# Fitting a helical minibinder to a primase/polymerase domain

How can a small protein cover exposed hydrophobic side chains while also satisfying the polar and charged groups scattered among them? That is the problem posed by this site on a bacterial DNA primase/polymerase bifunctional N-terminal domain-containing protein.

Target sequence: MQPAAETEYAIRLLAKGYICVPLCAGGKHLDLQAMEYHPLHLQARRKDLKELAFQSVAFHLSQKPPTGDDIRRWFRKFAGNVGILGGYSNLLILDFDDAATYLSWSSKHEALLSRTPIARSPNGFHVYLRTRDPTASSSLYAGMRRIGHVKALGGYVVGSPSMLKDGSSYSWLKDHSPFDVDPSPIEGLASLSLRAVSPFKYHYDRMLNRGFFEPP

The starting minibinder, 71 residues long: SKKEKAKELLKMLSILLDMAREKYYEKNGLTEDDDTNIDDITEYMTDEQFDIFNELAYQYDKVLFEIIEEQ

Modelled complex:
């Protein structure tokens, strides 16, 4: 693996408004030790508690972004995957669980999707969009059917390029990387015949309203 | 200590998550797949459980951020 190449990639993405984070090799979990969050790695064996900690770290970073020096420190021993945060710079990432569902939906939104970053995931797609609506990480629905997740405040995706232990991978579609196009703005998910259910929205609103972080 | 407070908060959060997960499995069958995450589970909390969970999660985030800022 090429630590200098991944560091340069993450720094270039930061300049375009994307926060990259180190993920464990072959996996999807934040590498909290690489990020110097070692005291926060309290419940490694229990998935939901790890995810809660990951959501807290992702939210924190969206409010206090890393510097280039932070990125260089995090990735200096890099031998793993790269994550990309939602929520920072109004980034909203649609994480479709199933390729057939994505292809059916995407056929109805070709103009929008021609000008936005899109990644292929092992079983589906990630669509990178921008919205001024404050959005937290949540389940993604088409009607009553859960079809994936929205990654926004407190969320992240496995970024491209990345590889899982089983050899499956994440990659940008041709001409749809963050270096080819910027995320397209949307008014909201309803304009795309989608909706999100976000049980964490109240939590993040309370932190912002209580002045824990400075407003952007 | 802040680490001990964080452990206590995680213990209380885990109780609420366990109750919600039981409802999730009851309604969706006994399955744990790669696409299920914490947002899917907390959707099954009652309004009262969700209010308590959010307050505890807020306190947990405060402790985490204090630990981070001290480094």
């Amino acid at each position: 693996m090429q630590p200098a190449a991944e560091t340069e990639y993450a720094i270039r993405l930061l300049a375009k408004g994307y926060i990259c984070v180190p993920l464990c090799a072959g996996g999807k979990h934040l590498d909290l030790q690489a990020m110097e969050y070692h005291p926060l790695h309290l419940q490694a064996r229990r998935k939901d508690l790890k995810e809660l900690a990951f959501q807290s770290v992702a939210f924190h970073l969206s409010q206090k972004p890393p510097t280039g020096d932070d990125i260089r420190r995090w990735f200096r021993k890099f031998a793993g995957n790269v994550g990309i945060l939602g929520g920072y710079s109004n980034l909203l990432i649609l994480d479709f669980d199933d390729a057939a569902t994505y292809l059916s939906w995407s056929s109805k939104h070709e103009a929008l999707l021609s000008r936005t970053p899109i990644a292929r995931s092992p079983n589906g797609f990630h669509v990178y969009l921008r919205t001024r609506d404050p959005t937290a990480s949540s389940s993604l629905y088409a009607g009553m059917r859960r079809i994936g997740h929205v990654k926004a405040l407190g969320g992240y995706v496995v970024g491209s390029p990345s590889m899982l232990k089983d050899g499956s991978s994440y990659s940008w579609l041709k001409d749809h990387s963050p270096f080819d196009v910027d995320p397209s703005p949307i008014e909201g998910l309803a304009s795309l015949s989608l909706r999100a259910v976000s049980p964490f929205k109240y939590h993040y609103d309370r932190m912002l309203n209580r002045g824990f972080f400075e407003p952007p | 200590s802040k680490k001990e407070k964080a452990k206590e908060l995680l213990k209380m959060l885990s109780i609420l998550l366990d109750m919600a997960r039981e409802k999730y499995y009851e309604k969706n069958g006994l399955t744990e797949d790669d696409d299920t995450n914490i947002d899917d589970i907390t959707e099954y909390m009652t309004d009262e459980q969700f209010d308590i969970f959010n307050e505890l999660a807020y306190q947990y985030d405060k402790v985490l951020f204090e630990i981070i800022e001290e480094q």

All structures and binding effects here are computational predictions, with no experimental measurements behind them.

The binder has three helices. Helix 1 lies against target Arg46, Asp48 and Leu49, helix 2 reaches Arg146 and Phe200, and helix 3 runs past Pro199, His203 and Met207 toward His60. Each step modifies the best design so far and is compared with it.

## Helix 1 and the face of helix 3

What does L17M do in helix 1? It makes a poorer predicted binder. Binder Leu17 rests against target Asp48, whereas the methionine variant cannot be placed reliably, so its contacts offer no explanation. Leucine stays.

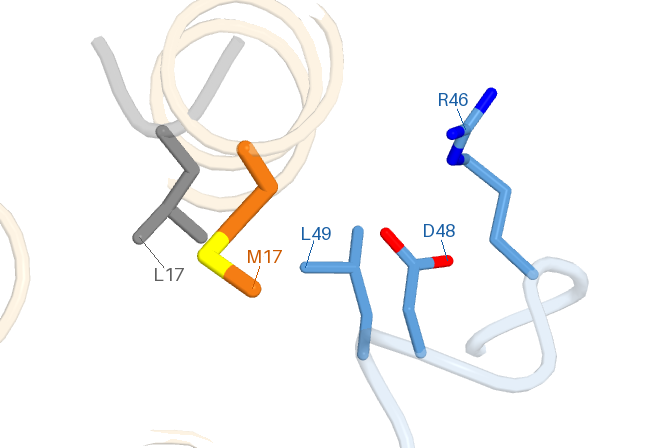
L17M near target Arg46, Asp48 and Leu49, with the old side chain gray, the new one orange and target residues blue. Each close-up shows one of several predicted models, with close polar atoms joined by dashes; the discussion ignores those that don't recur across predictions.

How does A57L, in the middle of helix 3, fare? It is predicted to improve binding greatly and is carried forward. Binder Ala57 only grazes target His203, but leucine packs against both His203 and Phe200, probably filling space that a methyl group leaves empty. Elsewhere, binder Asp35 gains a salt bridge to target Lys47, and binder Glu69 a hydrogen bond to target His60.

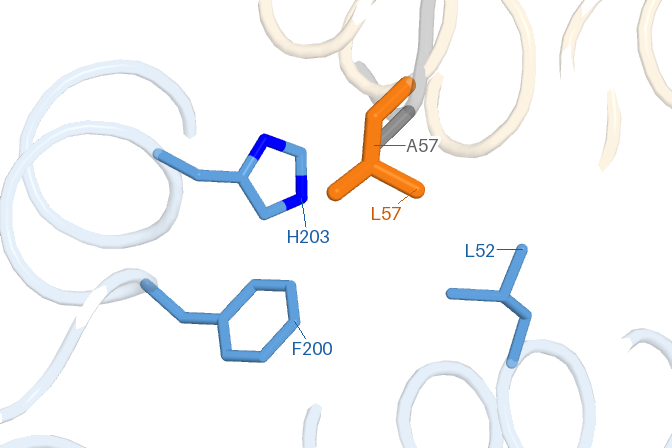
A57L beside target Leu52, Phe200 and His203.

What follows from L10P+Y58H, in helices 1 and 3? The design is less likely to bind, by the model, and is set aside. Binder Tyr58 spans target Arg206, Met207 and Phe212, while the smaller histidine keeps only Arg206. Binder Pro10 does contact target Leu49, but proline tends to disrupt helices, so either substitution could be responsible.

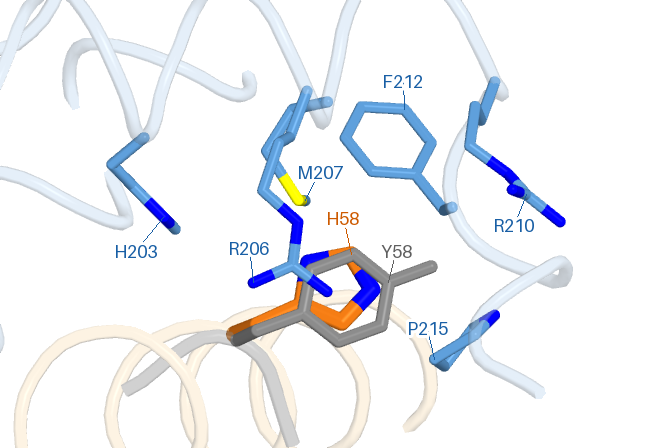
Y58H with target Arg206, Met207, Arg210 and Phe212.

What about Y58G alone? The result is a far poorer predicted binder, so tyrosine remains. Glycine has no side chain and scarcely reaches target His203, Met207 and Phe212. Lost ring packing is a likely cause, perhaps compounded by a more flexible helix.

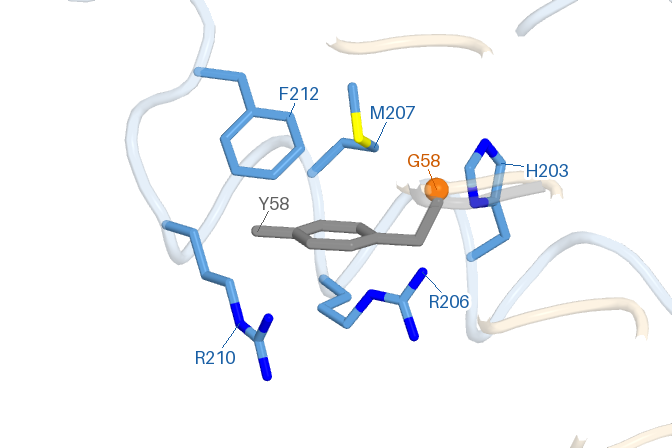
Y58G with target His203, Arg206, Met207 and Phe212.

How does helix 3 respond to Y60V+E69G? The pair is predicted to impair binding severely and is dropped. Binder position 60 makes only glancing contact before and after. Binder Gly69, however, gives up glutamate's hydrogen bond to target His60 and salt bridge to Lys64. That may loosen the end of the helix, though valine's share cannot be separated out.

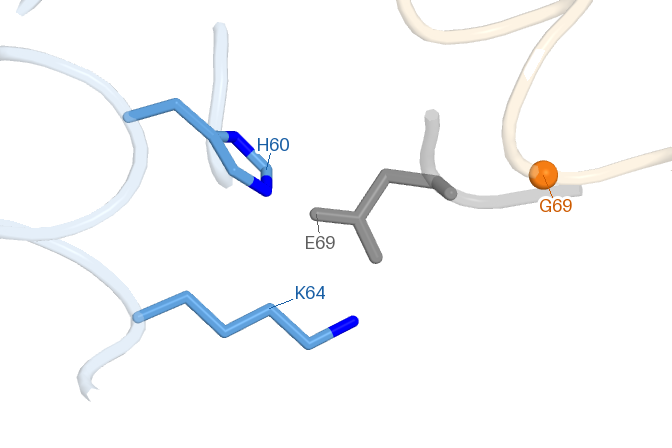
E69G opposite target His60 and Lys64.

And N54F+E69D, on the same helix? This is a better predicted binder, and it becomes the best design so far. Where binder Asn54 merely brushes the surface, phenylalanine lies against target Pro199, Phe200 and His203, with a backbone hydrogen bond to Arg206. Binder Asp69 preserves the links to target His60 and Lys64. The added nonpolar contact is a plausible reason, but neither substitution is tested alone.

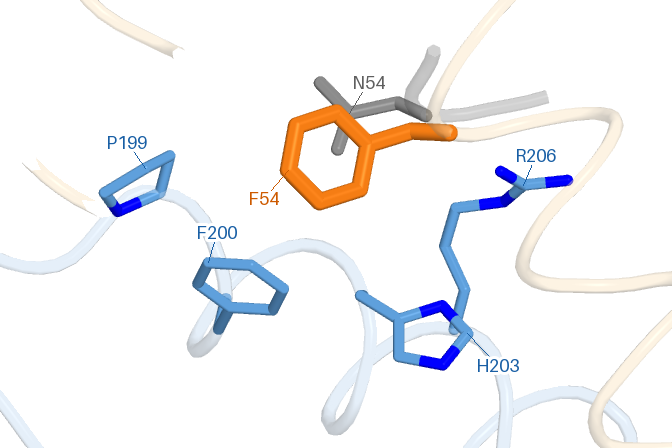
N54F among target Pro199, Phe200, His203 and Arg206.

## Around target Ser56 and His203

What happens with T36V+D61H, in the loop before helix 2 and in helix 3? Binding becomes much less likely, by the model, and neither is kept. Binder position 36 hardly engages target Glu51 either way. Binder Asp61 hydrogen-bonds to target Ser56 and His203; histidine keeps the His203 bond but trades the other for one to the backbone of target Leu52. Contacts remain plentiful, so perhaps a compact carboxylate suits these polar partners better.

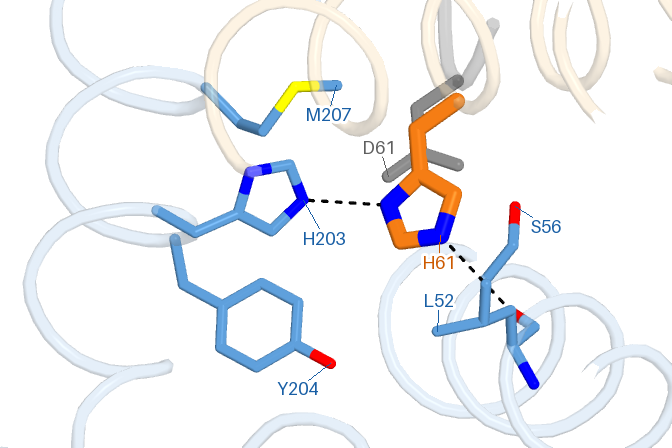
D61H with target Leu52, Ser56, His203 and Met207.

What does K3E+L64V bring to helices 1 and 3? It is predicted to improve binding, and both substitutions are retained. Binder Glu3 still touches target Pro39 and adds a backbone hydrogen bond to Gln43. Binder Val64 keeps leucine's contact with target Leu40 and also meets Ser56. The shorter side chain may let the helix settle differently, though the credit belongs to the pair.

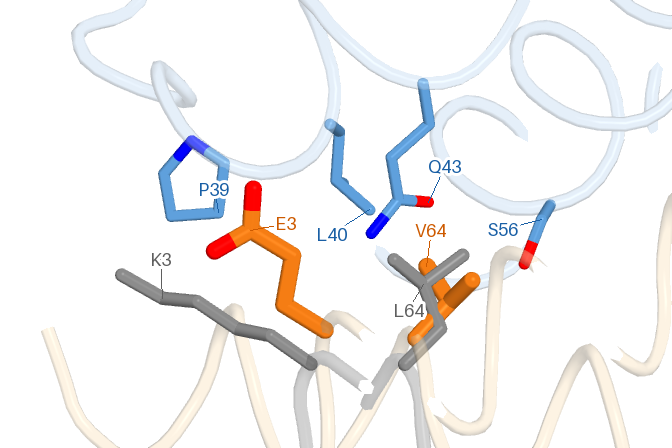
K3E+L64V near target Pro39, Leu40, Gln43 and Ser56.

Where does D39V+D61H, in helices 2 and 3, lead? It gives a far poorer predicted binder, which is discarded. Binder Asp39 only skims target Ser138, Ser139 and Phe200, while binder Asp61 bonds to target Ser56 and His203. The variant has no dependable placement, so what replaces these contacts is unknown.

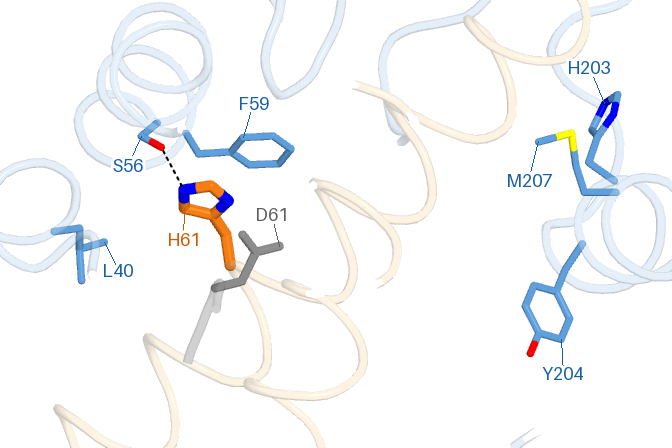
D61H amid target Ser56, Phe59, His203 and Met207.

How do the helix 3 substitutions E55K+L57Y compare? They are predicted to impair binding and are not adopted. Binder Lys55 loses glutamate's salt bridge to target Arg206, as expected from reversing the charge. Binder Tyr57 keeps leucine's partners, target Phe200 and His203, and adds a hydrogen bond to the backbone of target Leu52. Binder Phe65 meanwhile loses target Met207, suggesting that a local gain can be outweighed along the helix.

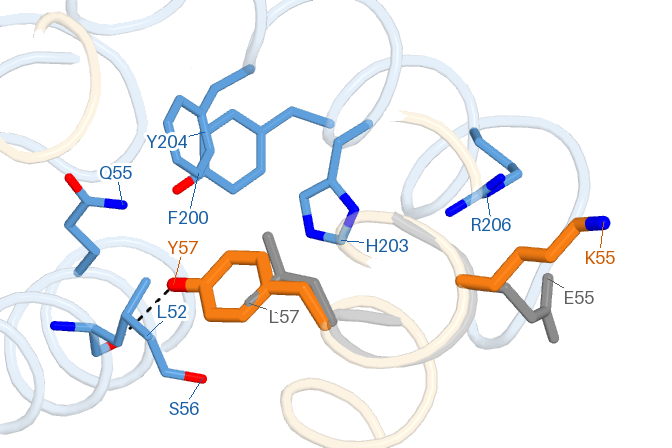
E55K+L57Y with target Leu52, Phe200, His203 and Arg206.

## Helix 2 and the loop before it

Does E43Q, in helix 2, matter? Predicted binding is essentially unchanged, and glutamate stays. Neither side chain holds a steady contact with the target, which probably explains the indifference to charge.

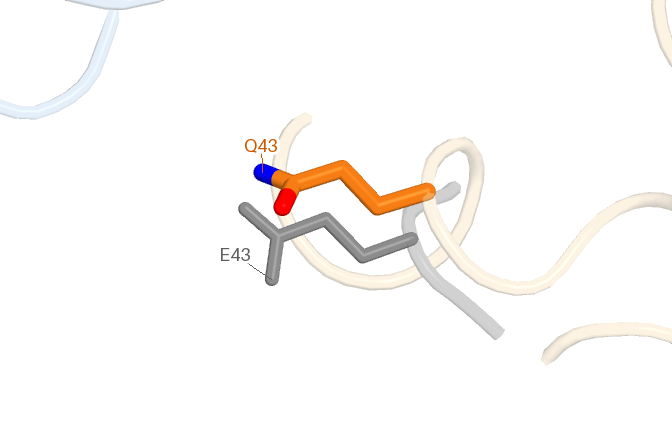
E43Q, with no target residue near enough to be drawn.

What comes of K7L+D39V, in helices 1 and 2? The design is far less likely to bind, by the model, and is left behind. Binder Leu7 loses lysine's contact with target Gln43, and binder Val39 only grazes target Ser137 and Ser138. The whole binder shifts, and helix 3 loses contacts with target Phe212 and Pro39, well away from position 39 of the binder.

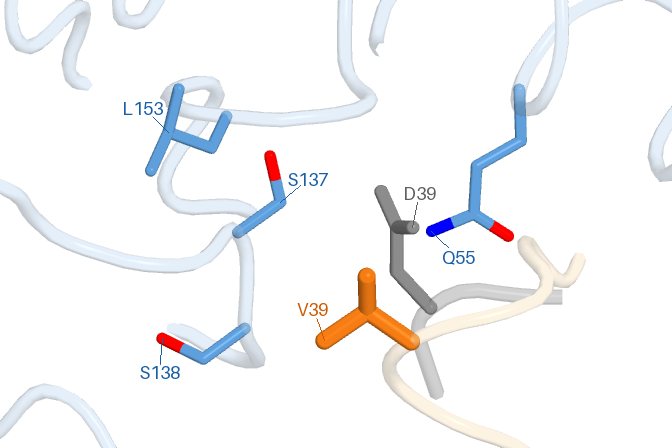
D39V near target Gln55, Ser137 and Ser138, with the old binder overlaid on the new pose.

What if the loop and helix 3 change together, in N37E+D61H? Predicted binding is greatly impaired, and the pair is rejected. Binder Asn37 hydrogen-bonds to target His149, whereas glutamate just brushes Arg146. In a shifted pose, binder His61 bonds to target Ser56 but no longer to His203. Either lost bond could contribute.

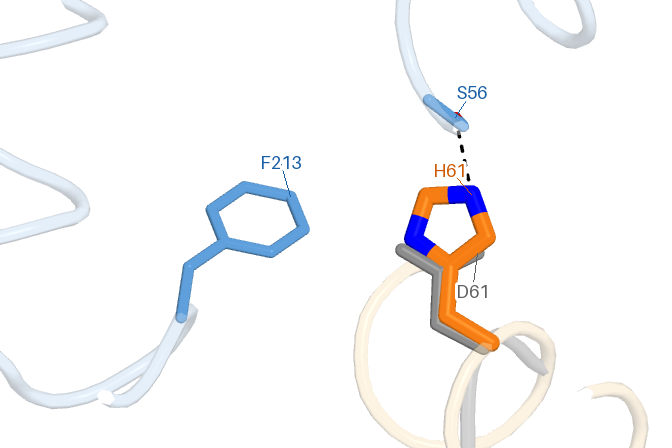
D61H near target Ser56 and Phe213, with the old binder overlaid on the new pose.

What is the effect of I38V, at the start of helix 2? The variant is about as likely to bind, by the model, so isoleucine remains. Valine preserves the packing against target Asp48, Leu52 and Phe200 and adds contact with Glu51, including a backbone hydrogen bond. Either branched side chain seems adequate.

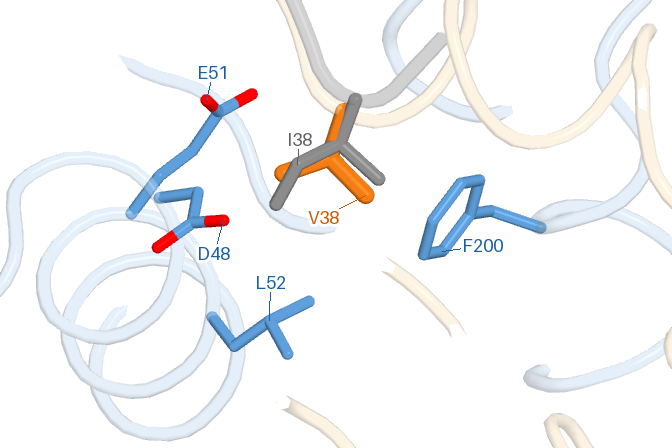
I38V among target Asp48, Glu51, Leu52 and Phe200.

How about N37E+Q71L, in the loop and at the binder's C-terminus? It yields a much poorer predicted binder and is not kept. Beforehand, binder Asn37 bonds to target His149 and binder Gln71 lightly touches target Glu36, Tyr37 and Pro39; afterward, no reliable pose emerges. N37E has now appeared in two large setbacks, although never alone.

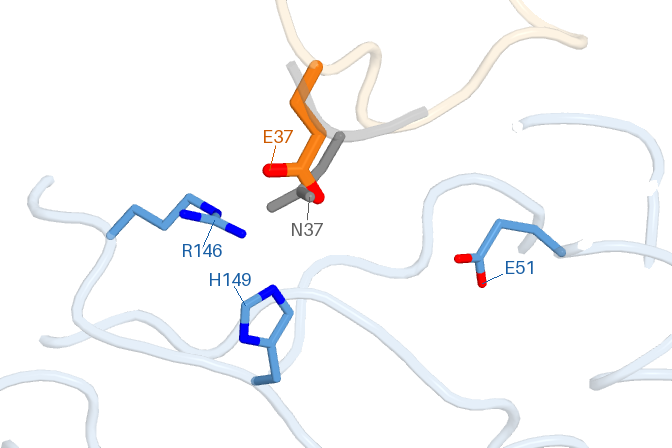
N37E with target Glu51, Arg146 and His149.

## The rim of the interface

What do the aromatic substitutions D39F+F50Y do in helices 2 and 3? They leave predicted binding about level and are not carried forward. Binder Phe39 packs against target Ser137 and Phe200, where aspartate makes little contact, but binder Tyr50 loosens phenylalanine's contact with target Pro199. The effects may cancel, or both may be small. Evidently the model does not require aspartate at binder position 39.

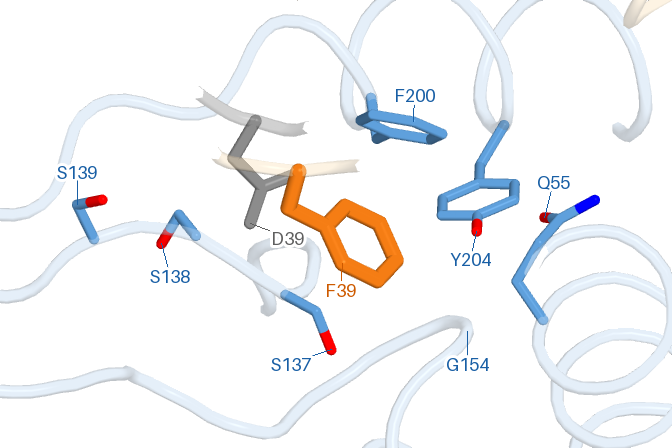
D39F near target Ser137, Ser138, Ser139 and Phe200.

How does E3M+Y60W, in helices 1 and 3, turn out? It is predicted to impair binding sharply and is dropped. Binder Met3 keeps target Pro39 but loses the backbone hydrogen bond to Gln43. Binder Trp60 retains target Ala53 and adds Ser56, just as binder Val64 loses that serine. The large ring may crowd its neighbors, though either substitution could be at fault.

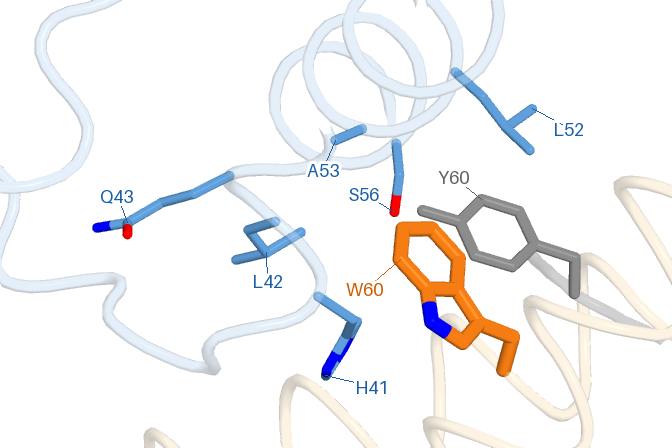
Y60W with target His41, Leu52, Ala53 and Ser56.

What changes with D35P+K62R, in the loop and helix 3? Predicted binding is much the same, and the best design so far stands. Binder Arg62 lies against target Phe212 as lysine does. Binder Pro35 forfeits the salt bridge to target Lys47, and the one from binder Asp40 to target Arg146 also disappears, suggesting that these charge pairs are dispensable here.

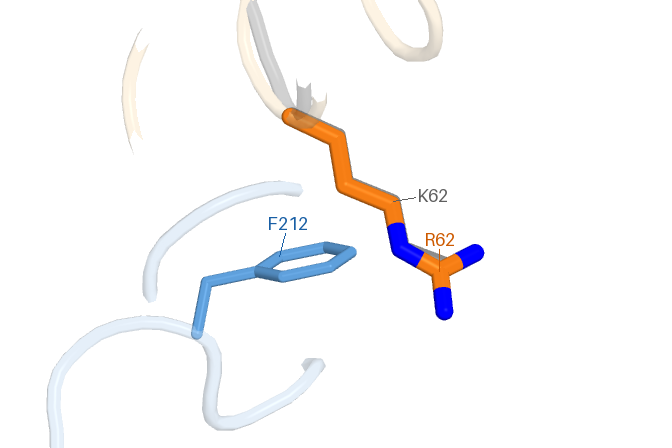
K62R beside target Phe212.

## The interface as a whole

The best design overall carries K3E+N54F+A57L+L64V+E69D. It is a far better predicted binder than the starting design, with a confidently modelled interface.

Its sequence: SKEEKAKELLKMLSILLDMAREKYYEKNGLTEDDDTNIDDITEYMTDEQFDIFFELLYQYDKVVFEIIDEQ

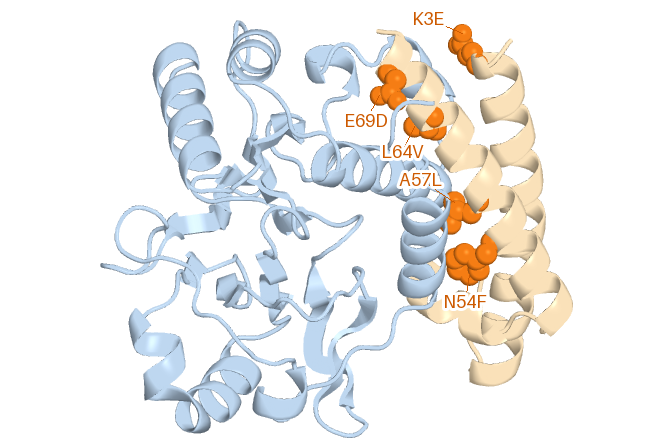
The final complex, with the target pale blue, the binder pale orange and side chains that differ from the start as orange spheres.

The predictions favor a binder whose helix 3 covers the target patch from Pro199 to Met207 with large side chains: phenylalanine at 54, leucine at 57 and tyrosine at 58. The last two have the clearest support, from single substitutions. Farther along, binder Val64, Phe65 and Ile68 extend the nonpolar face toward target Leu40, Phe59 and Tyr37, although 65 and 68 are never varied.

Around this packing, the favored designs keep matched polar groups: binder Asp61 for target Ser56 and His203, an acid at 69 for target His60 and Lys64, binder Glu55 for target Arg206, and binder Asn37 for target His149. Binder positions 38, 43 and 62 tolerate conservative substitutions.

The predictions argue against glycine at binder position 58 and methionine at 17. With less certainty, because they occur only in pairs, they also disfavor histidine at 61, glutamate at 37, valine at 39, and proline at 10 or glycine at 69 within the helices.